# Fitting a minibinder to a Nocardia DNA-binding protein

A surface that mixes aromatic rings with arginines poses an awkward chemical problem. The rings are readily buried, while charged groups give up water at a cost unless they find new partners. This site on a DNA-binding protein from Nocardia presented that mixture to an 81-residue minibinder.

Target sequence: MTTVIDTSLADRCERYRRVFHLPAAVDHASGHIVLEIGSRFGAVTMPADLGERVLRQLTQSGLVTPVVHHPRARRWTFVTGPARAAGVTTSVAAELFRLYTTVACSGSQVVLPSAEDERTGYRIWVQAPEHLDAVVPMAAVVEAARLSAAPPPPQR

Starting binder: EIFFKFKSSDKSNSNQIELLAEAQIIMDKIPFKIFNQYDDIDQEMYKKMYEKIWDILEENGIEDVESLEDEDYEDFLEELQ

Folding the sequences together gives this model.
Amino acid sequence: MTTVIDTSLADRCERYRRVFHLPAAVDHASGHIVLEIGSRFGAVTMPADLGERVLRQLTQSGLVTPVVHHPRARRWTFVTGPARAAGVTTSVAAELFRLYTTVACSGSQVVLPSAEDERTGYRIWVQAPEHLDAVVPMAAVVEAARLSAAPPPPQR
Amino acid sequence: EIFFKFKSSDKSNSNQIELLAEAQIIMDKIPFKIFNQYDDIDQEMYKKMYEKIWDILEENGIEDVESLEDEDYEDFLEELQ
């Protein structure tokens, strides 16, 4: 009796496609719903503690973007505009790497929460997509991470 | 295991570009690919992975490098998969 998984998986994927304009697809081999990173979308993954500060900073600037939480790894993944538009240099990539933060390469996939993922707690939305413009520019996320992780001086 | 073999060479500019492209691929792709493929990696293991990769880069003299052209990066990444 496995019809629940097929219905739930396909229905959630279709909702991402139609309501949120995320071109998600089902990977039937893994049972994942995946969003391909490339010319339309980017992703930045970082530790949850840093992600909380980044999300706060984006929200204060009126910027809203989808954020996935993987609780076992304690990491947040921000779905963003494409990396090509962000101009991330090797020096910036190294700075982010020291923050345990990675910009996804073109051709990578982001696993979006399925209904089963959320039921079991494997992947959950910190900030679910909205039905309007769903993502912020990657540069905004990268800059927020850089500012949030390195306060200028150690102070009391 | 995801070790990459760094090539040592006397040619300064061409070898430097290859090392910079490899470093950027290591920093950009491998942690994200591992994160997406392995559901049971916890926070500490992920953190140690970043530290080990950084140590490897430093042992090969790659600490803070300039960016490379995107086309060179993607070709290099495909070869290292």
């Amino acid at each position: 009796m496995t019809t629940v998984i097929d219905t739930s998986l396909a229905d959630r994927c279709e909702r991402y496609r139609r309501v949120f304009h995320l071109p998600a697809a089902v990977d039937h081999a893994s049972g994942h719903i995946v969003l391909e990173i490339g010319s339309r979308f980017g992703a930045v993954t970082m530790p949850a503690d840093l992600g909380e500060r980044v999300l706060r900073q984006l929200t204060q600037s009126g910027l809203v973007t989808p954020v996935v939480h993987h609780p076992r790894a304690r990491r947040w993944t921000f779905v963003t505009g494409p990396a090509r538009a962000a101009g991330v240099t090797t020096s910036v990539a190294a700075e982010l790497f020291r923050l345990y933060t990675t910009v996804a390469c073109s051709g990578s996939q982001v696993v979006l929460p399925s209904a089963e993922d959320e039921r079991t707690g494997y992947r959950i939305w910190v900030q679910a997509p909205e039905h309007l413009d769903a993502v912020v520019p990657m540069a905004a996320v990268v800059e927020a991470a850089r500012l949030s992780a390195a306060p200028p001086p150690p102070q009391r | 295991e995801i070790f990459f073999k760094f090539k040592s060479s006397d040619k300064s500019n061409s070898n430097q570009i290859e090392l910079l492209a490899e470093a950027q691929i290591i920093m950009d792709k491998i942690p994200f690919k591992i994160f997406n493929q392995y559901d049971d990696i916890d926070q500490e293991m992920y953190k140690k992975m970043y530290e080990k990769i950084w140590d490897i880069l430093e042992e090969n003299g790659i600490e803070d490098v300039e960016s490379l052209e995107d086309e060179d990066y993607e070709d290099f990444l495909e070869e290292l998969q």

The binder's first helix ran from target T90 past F97 to a set of strands. A loop passed target R72 and Y122, and the second helix returned across target R74, R75 and Y100.

All structures and effects described here were computed, not measured. Each design was made from the parent, the best sequence up to that point, and compared with it. Residues belong to the binder unless identified as the target's.

## The connecting loop and its flanking helices

F35L with D42S raised predicted affinity, and both were kept. F35 had rested against target H70 and A73, whereas leucine found no steady partner. S42, like the aspartate, only grazed target R72 and A73. N36 gained contact with target V111, so removing the ring may have let the helix end settle.

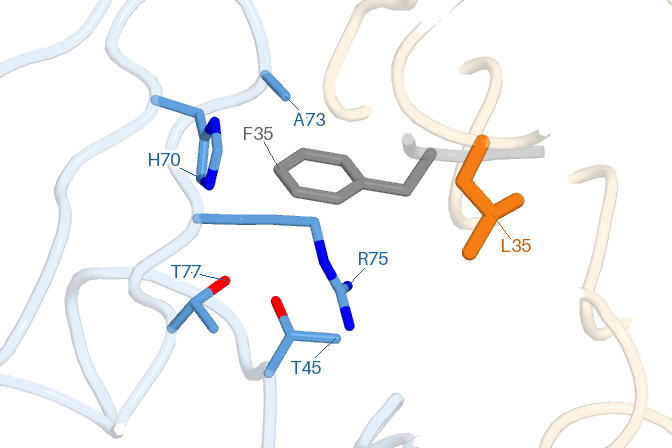
F35L near target H70 and A73, with the old side chain gray, the new one orange and target residues blue. Only one of the repeated predictions is pictured each time, with dashes for its possible hydrogen bonds; the discussion ignores those that don't recur across predictions.

Combining F32M, Q43R and Y50F made predicted affinity much lower. In the parent, F32 lay against target A43, T45, T102 and A104, Q43 hydrogen-bonded to target R74, and Y50 to target Y100 and T102. The variant could not be placed reliably, so repulsion between R43 and target R74 is only a possible cause.

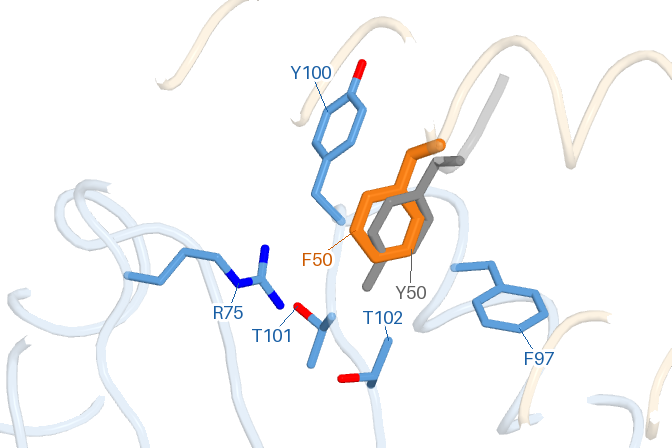
Y50F beside target F97, Y100 and T102.

With D39P and Q43E, predicted affinity was higher, making this the parent. Proline gave up a salt bridge to target R123 but stayed against target Y122. E43 turned the hydrogen bond with target R74 into a salt bridge and paired its backbone with that of target R72. That charge match, perhaps helped by a stiffer loop, plausibly outweighed the loss.

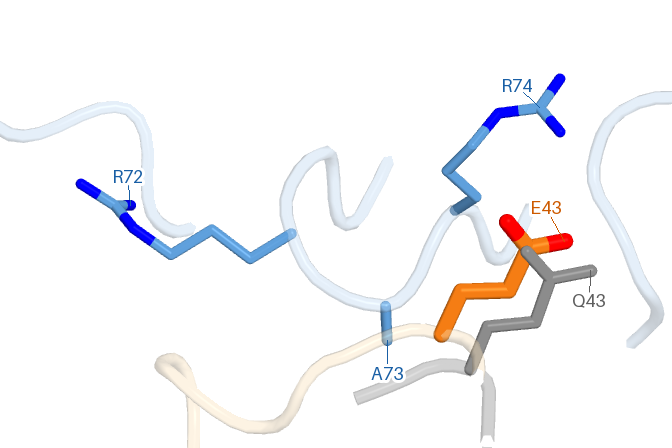
Q43E beside target R72, A73 and R74.

P39G and I53K lowered predicted affinity sharply. Glycine scarcely reached target Y122, lysine lost isoleucine's contact with target F97, and the binder shifted. Either a looser loop or poorer cover for the aromatic ring could have been responsible.

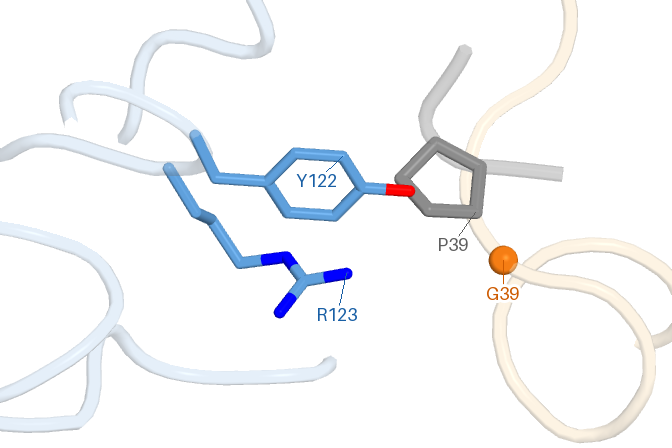
P39G near target Y122 and R123.

## The face around target F97 and T102

Predicted affinity was essentially unchanged by D28M and I53H, so the parent stayed. M28 added target T102 to the existing contact with target C105, for no evident benefit. Histidine, unlike lysine, preserved the contact between position 53 and target F97.

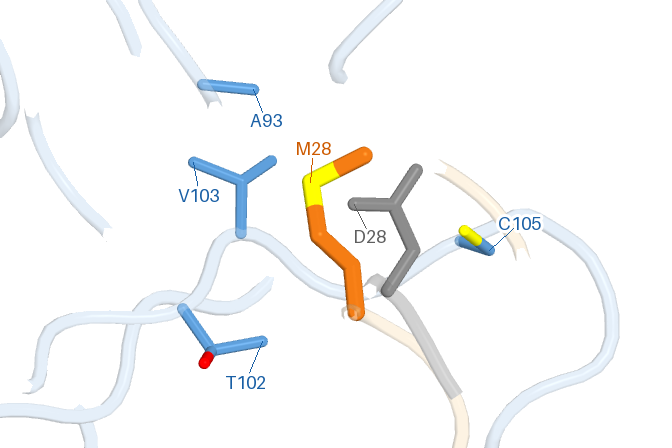
D28M near target T102 and C105.

The design carrying D28N, Y50M and L57A had higher predicted affinity and became the parent. N28 left target C105 for T102 and V103, hydrogen-bonding to the latter's backbone; an amide can donate such a bond, which a carboxylate cannot. M50 lost tyrosine's hydrogen bonds but still covered target F97 and Y100, suggesting that nonpolar contact sufficed there. Position 57 had no lasting target contact before or after.

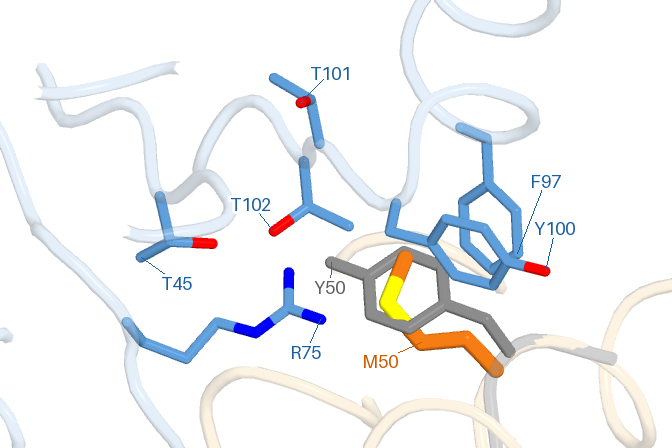
Y50M among target R75, F97, Y100 and T102.

Together, Q24E, L35D, P39A and E51Q gave far lower predicted affinity. The original residues had touched the target at T90, H70, Y122 and Y100, respectively. No dependable complex emerged to show what replaced those contacts, though burying new carboxylates at 24 and 35 could have been costly.

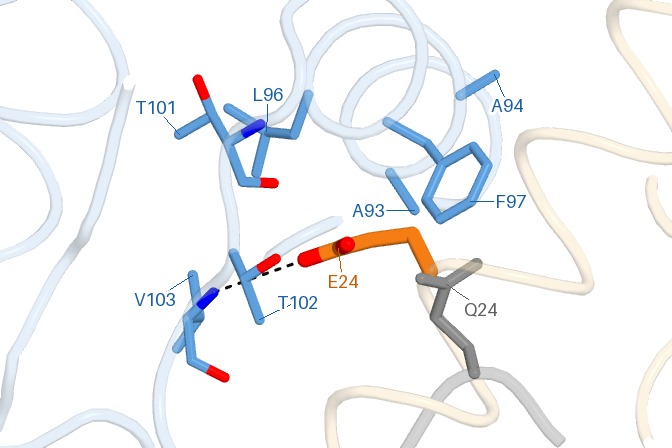
Q24E near target A93, A94 and F97.

## Along the target's arginines

I41L and K47E left predicted affinity about where it was and were not adopted. L41 retained the backbone hydrogen bond to target A73. E47 stayed against target Y100 and added a salt bridge to target R75, which may only have repaid the cost of shedding water.

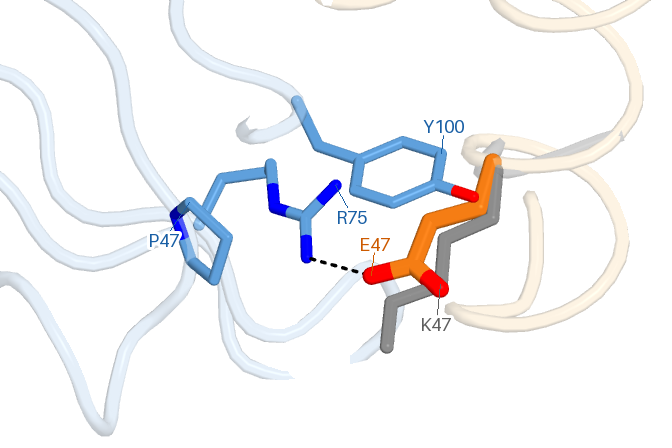
K47E beside target R75 and Y100.

Predicted affinity fell steeply with L35R, E43K and K47M. In the parent these positions had met target H70, R74 and Y100, but the variant's placement was uncertain. Putting cations at 35 and 43, facing an arginine-rich patch, was a likely liability.

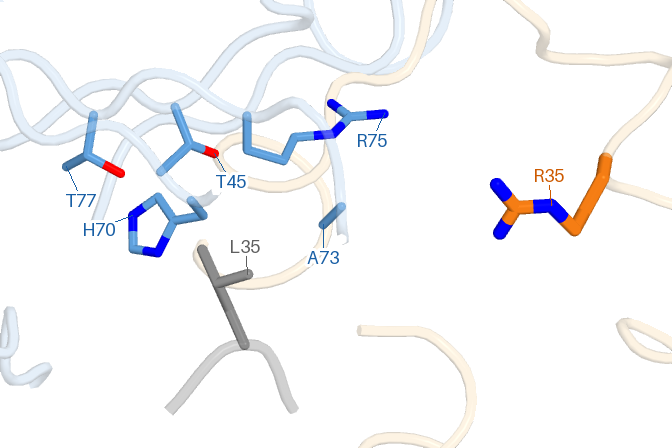
L35R near target H70 and R75, with the variant laid onto the parent's pose.

N28H, K29R, D40G and E43G produced much lower predicted affinity. H28 preserved asparagine's contacts, R29 added a hydrogen bond to the backbone of target S106, and position 40 remained peripheral. G43 kept its backbone bond but lost the packing and salt bridge with target R74, probably the more important change.

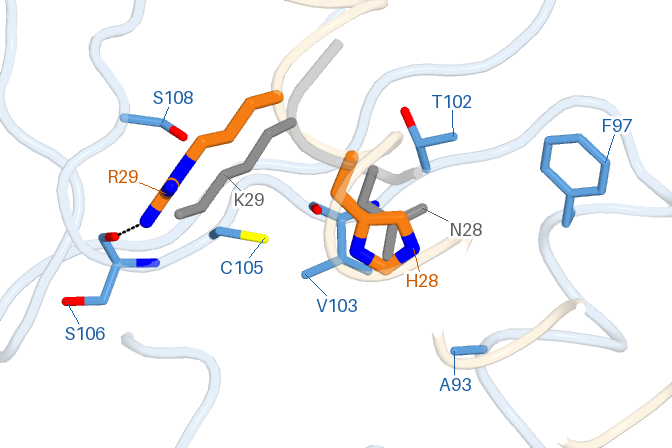
N28H and K29R near target V103, C105 and S106.

For A21K with E43K, predicted affinity was far lower. K21 lost alanine's faint contact with target T90, and the binder moved. K43 still lay against target A73 and R74 but could not form the salt bridge, which points to charge mattering beyond simple contact.

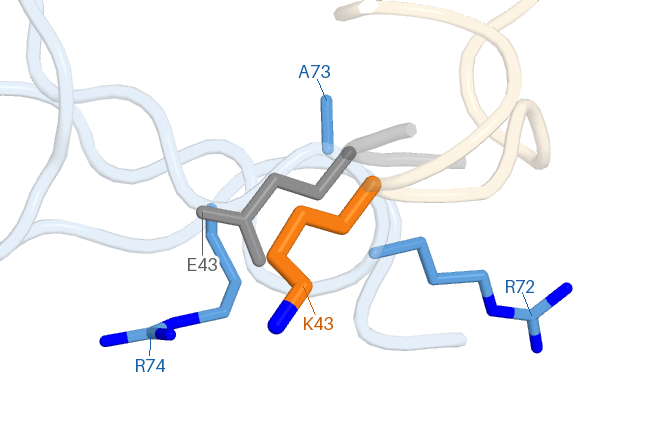
E43K beside target R72, A73 and R74.

## Aromatic contacts across both helices

Y46E and W54Y brought a large drop in predicted affinity. E46 hardly reached target A73 and R75, where the ring had rested. Y54 kept target F97 but exchanged target A94 and R98 for Y100. In the shifted complex M50 also lost target F97, suggesting that the original aromatics helped seat the second helix.

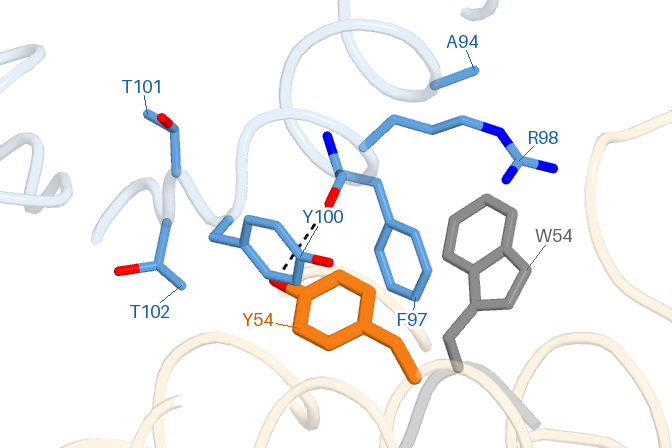
W54Y among target A94, F97, R98 and Y100.

Pairing S42W with E51Y left predicted affinity much lower. Where serine had been marginal, tryptophan reached target T45, R75 and T102, while Y51 lost glutamate's hydrogen bond and packing with target Y100. The binder moved, so the new contacts may have come at the expense of the existing fit.

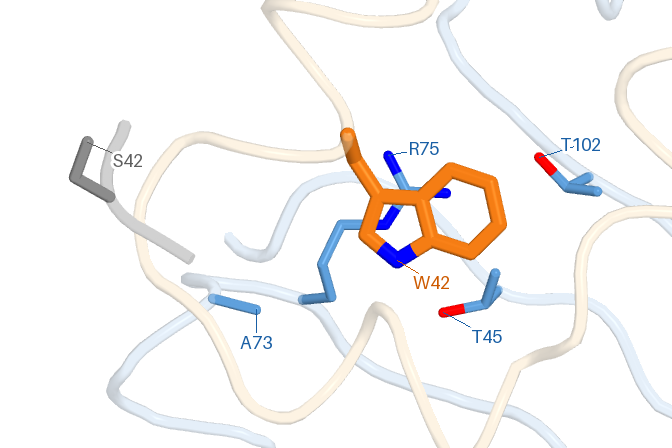
S42W near target T45, R75 and T102, with the old binder laid onto the new pose.

Predicted affinity was far lower after F32Y, N36W and E43F. Y32 left target A43 and T45 and hydrogen-bonded to the backbone of target Q109, a bond that position 36 lost. F43 abandoned target R72 and R74 for P47. The added bulk apparently displaced the binder from its polar anchors.

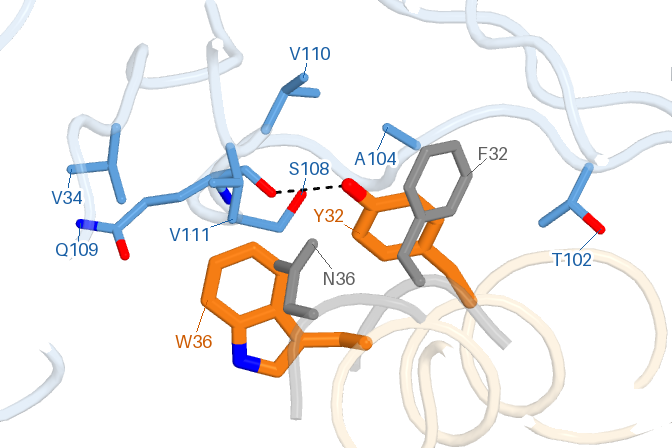
F32Y and N36W near target A104, Q109 and V111.

Q24F with K29I lowered predicted affinity. F24 touched target T90, A93 and A94 as glutamine had, but positions 25 and 29 both lost target C105. The binder shifted and made new backbone bonds through E71 and Y73, which evidently did not compensate.

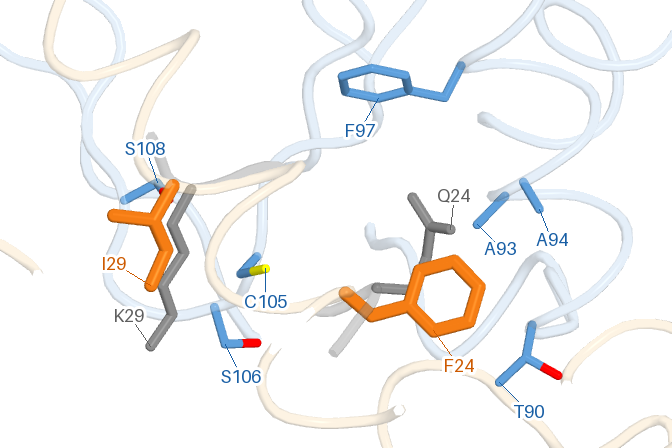
Q24F and K29I near target T90, A94 and C105.

D40R, E43Y and M50Y sent predicted affinity far lower. R40 gained a backbone hydrogen bond to target R72, and Y50 restored bonds to target Y100 and T102. Y43 touched target R74 without pairing with its charge. Removing acids beside the arginines probably cost more than the hydrogen bonds returned.

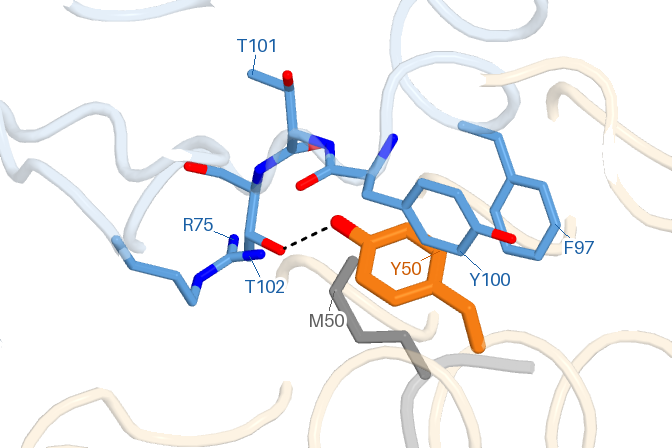
M50Y beside target F97, Y100, T101 and T102.

## The first helix and the edge of the loop

I25V and D40N made little difference to predicted affinity, and the parent was retained. V25 still met target C105, and N40 engaged target R72 and Y122 more closely, while contacts elsewhere came and went. The charge at 40 thus seemed dispensable.

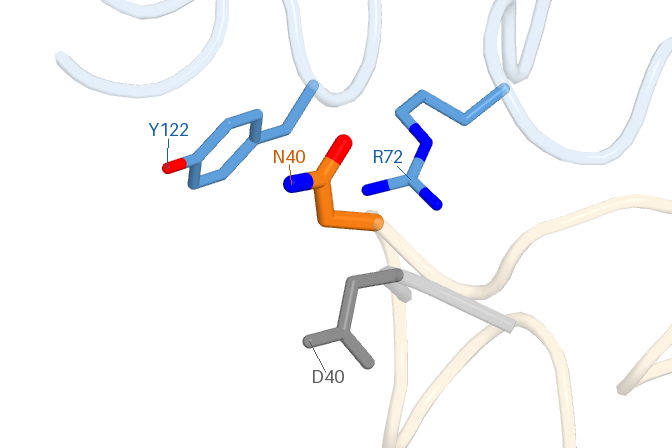
D40N beside target R72 and Y122.

Q24I, F32Q, I41L and E51D yielded higher predicted affinity, and all were carried forward. I24 put a nonpolar side chain against target T90 and A94. Q32 only brushed the surface that phenylalanine had covered. L41 and D51 preserved the hydrogen bonds to target A73 and Y100, and D40 gained one to target Y122. The contacts do not clearly explain the gain or assign it to one substitution.

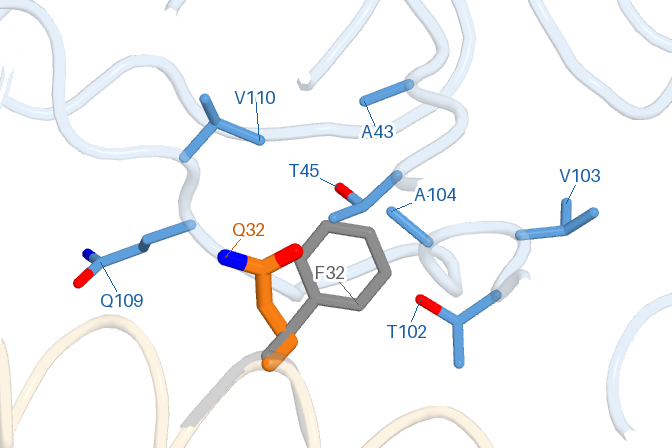
F32Q near target T45, A104, Q109 and V110.

With I2L, I24V, S42Q and K47R, predicted affinity was lower. Positions 2 and 24 both lost target A94, with valine touching target T90 and A93. Q42 remained marginal and R47 stayed on target Y100, so thinner cover on the target helix is a reasonable explanation.

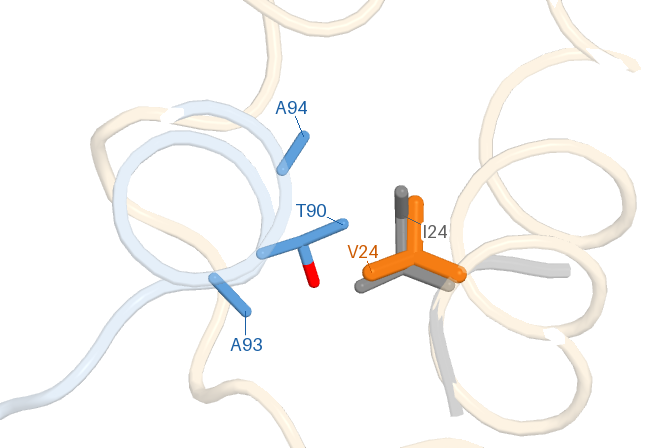
I24V beside target T90, A93 and A94.

## The whole interface

The best design combined Q24I, D28N, F32Q, F35L, D39P, I41L, D42S, Q43E, Y50M, E51D and L57A. Its predicted affinity was far higher than the starting binder's, and its interface was modelled with confidence.

Final binder: EIFFKFKSSDKSNSNQIELLAEAIIIMNKIPQKILNQYPDLSEEMYKKMMDKIWDIAEENGIEDVESLEDEDYEDFLEELQ

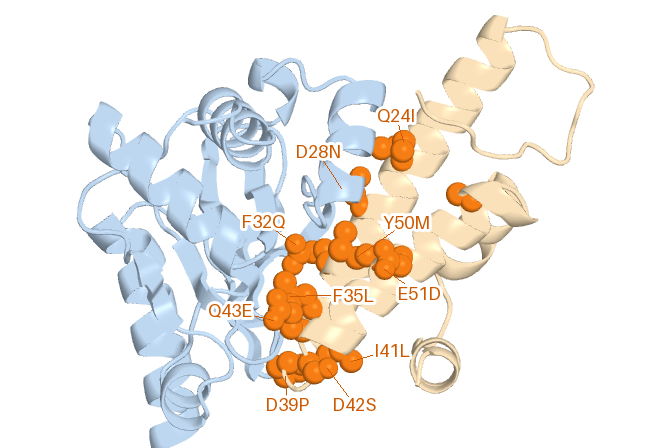
The final complex, with the target pale blue, the binder pale orange and side chains that differ from the start as orange spheres.

Substitutions always came in groups, so preferences at single positions remain inferences. The predictions most consistently favored glutamate at 43, paired with target R74: every design that replaced it had much lower predicted affinity. Nearby, they favored proline at 39 against target Y122, a small residue at 42, leucine at 35 and tyrosine at 46, with backbone bonds from 41 and 43 holding target A73 and R72.

Around target A94 and F97, the predictions favored nonpolar cover from I24, M27, P31, M50, I53 and W54. Compact polar side chains completed the fit: asparagines at 28 and 36 for the backbones of target V103 and Q109, and an acid at 51 for target Y100. Neither 32 nor 50 needed a ring.

The predictions disfavored designs with a positive charge at 43 or 53, either charge at 35, glycine or alanine at 39, or bulky new aromatics around the loop. Extra contacts generally did not help when the binder shifted to make them.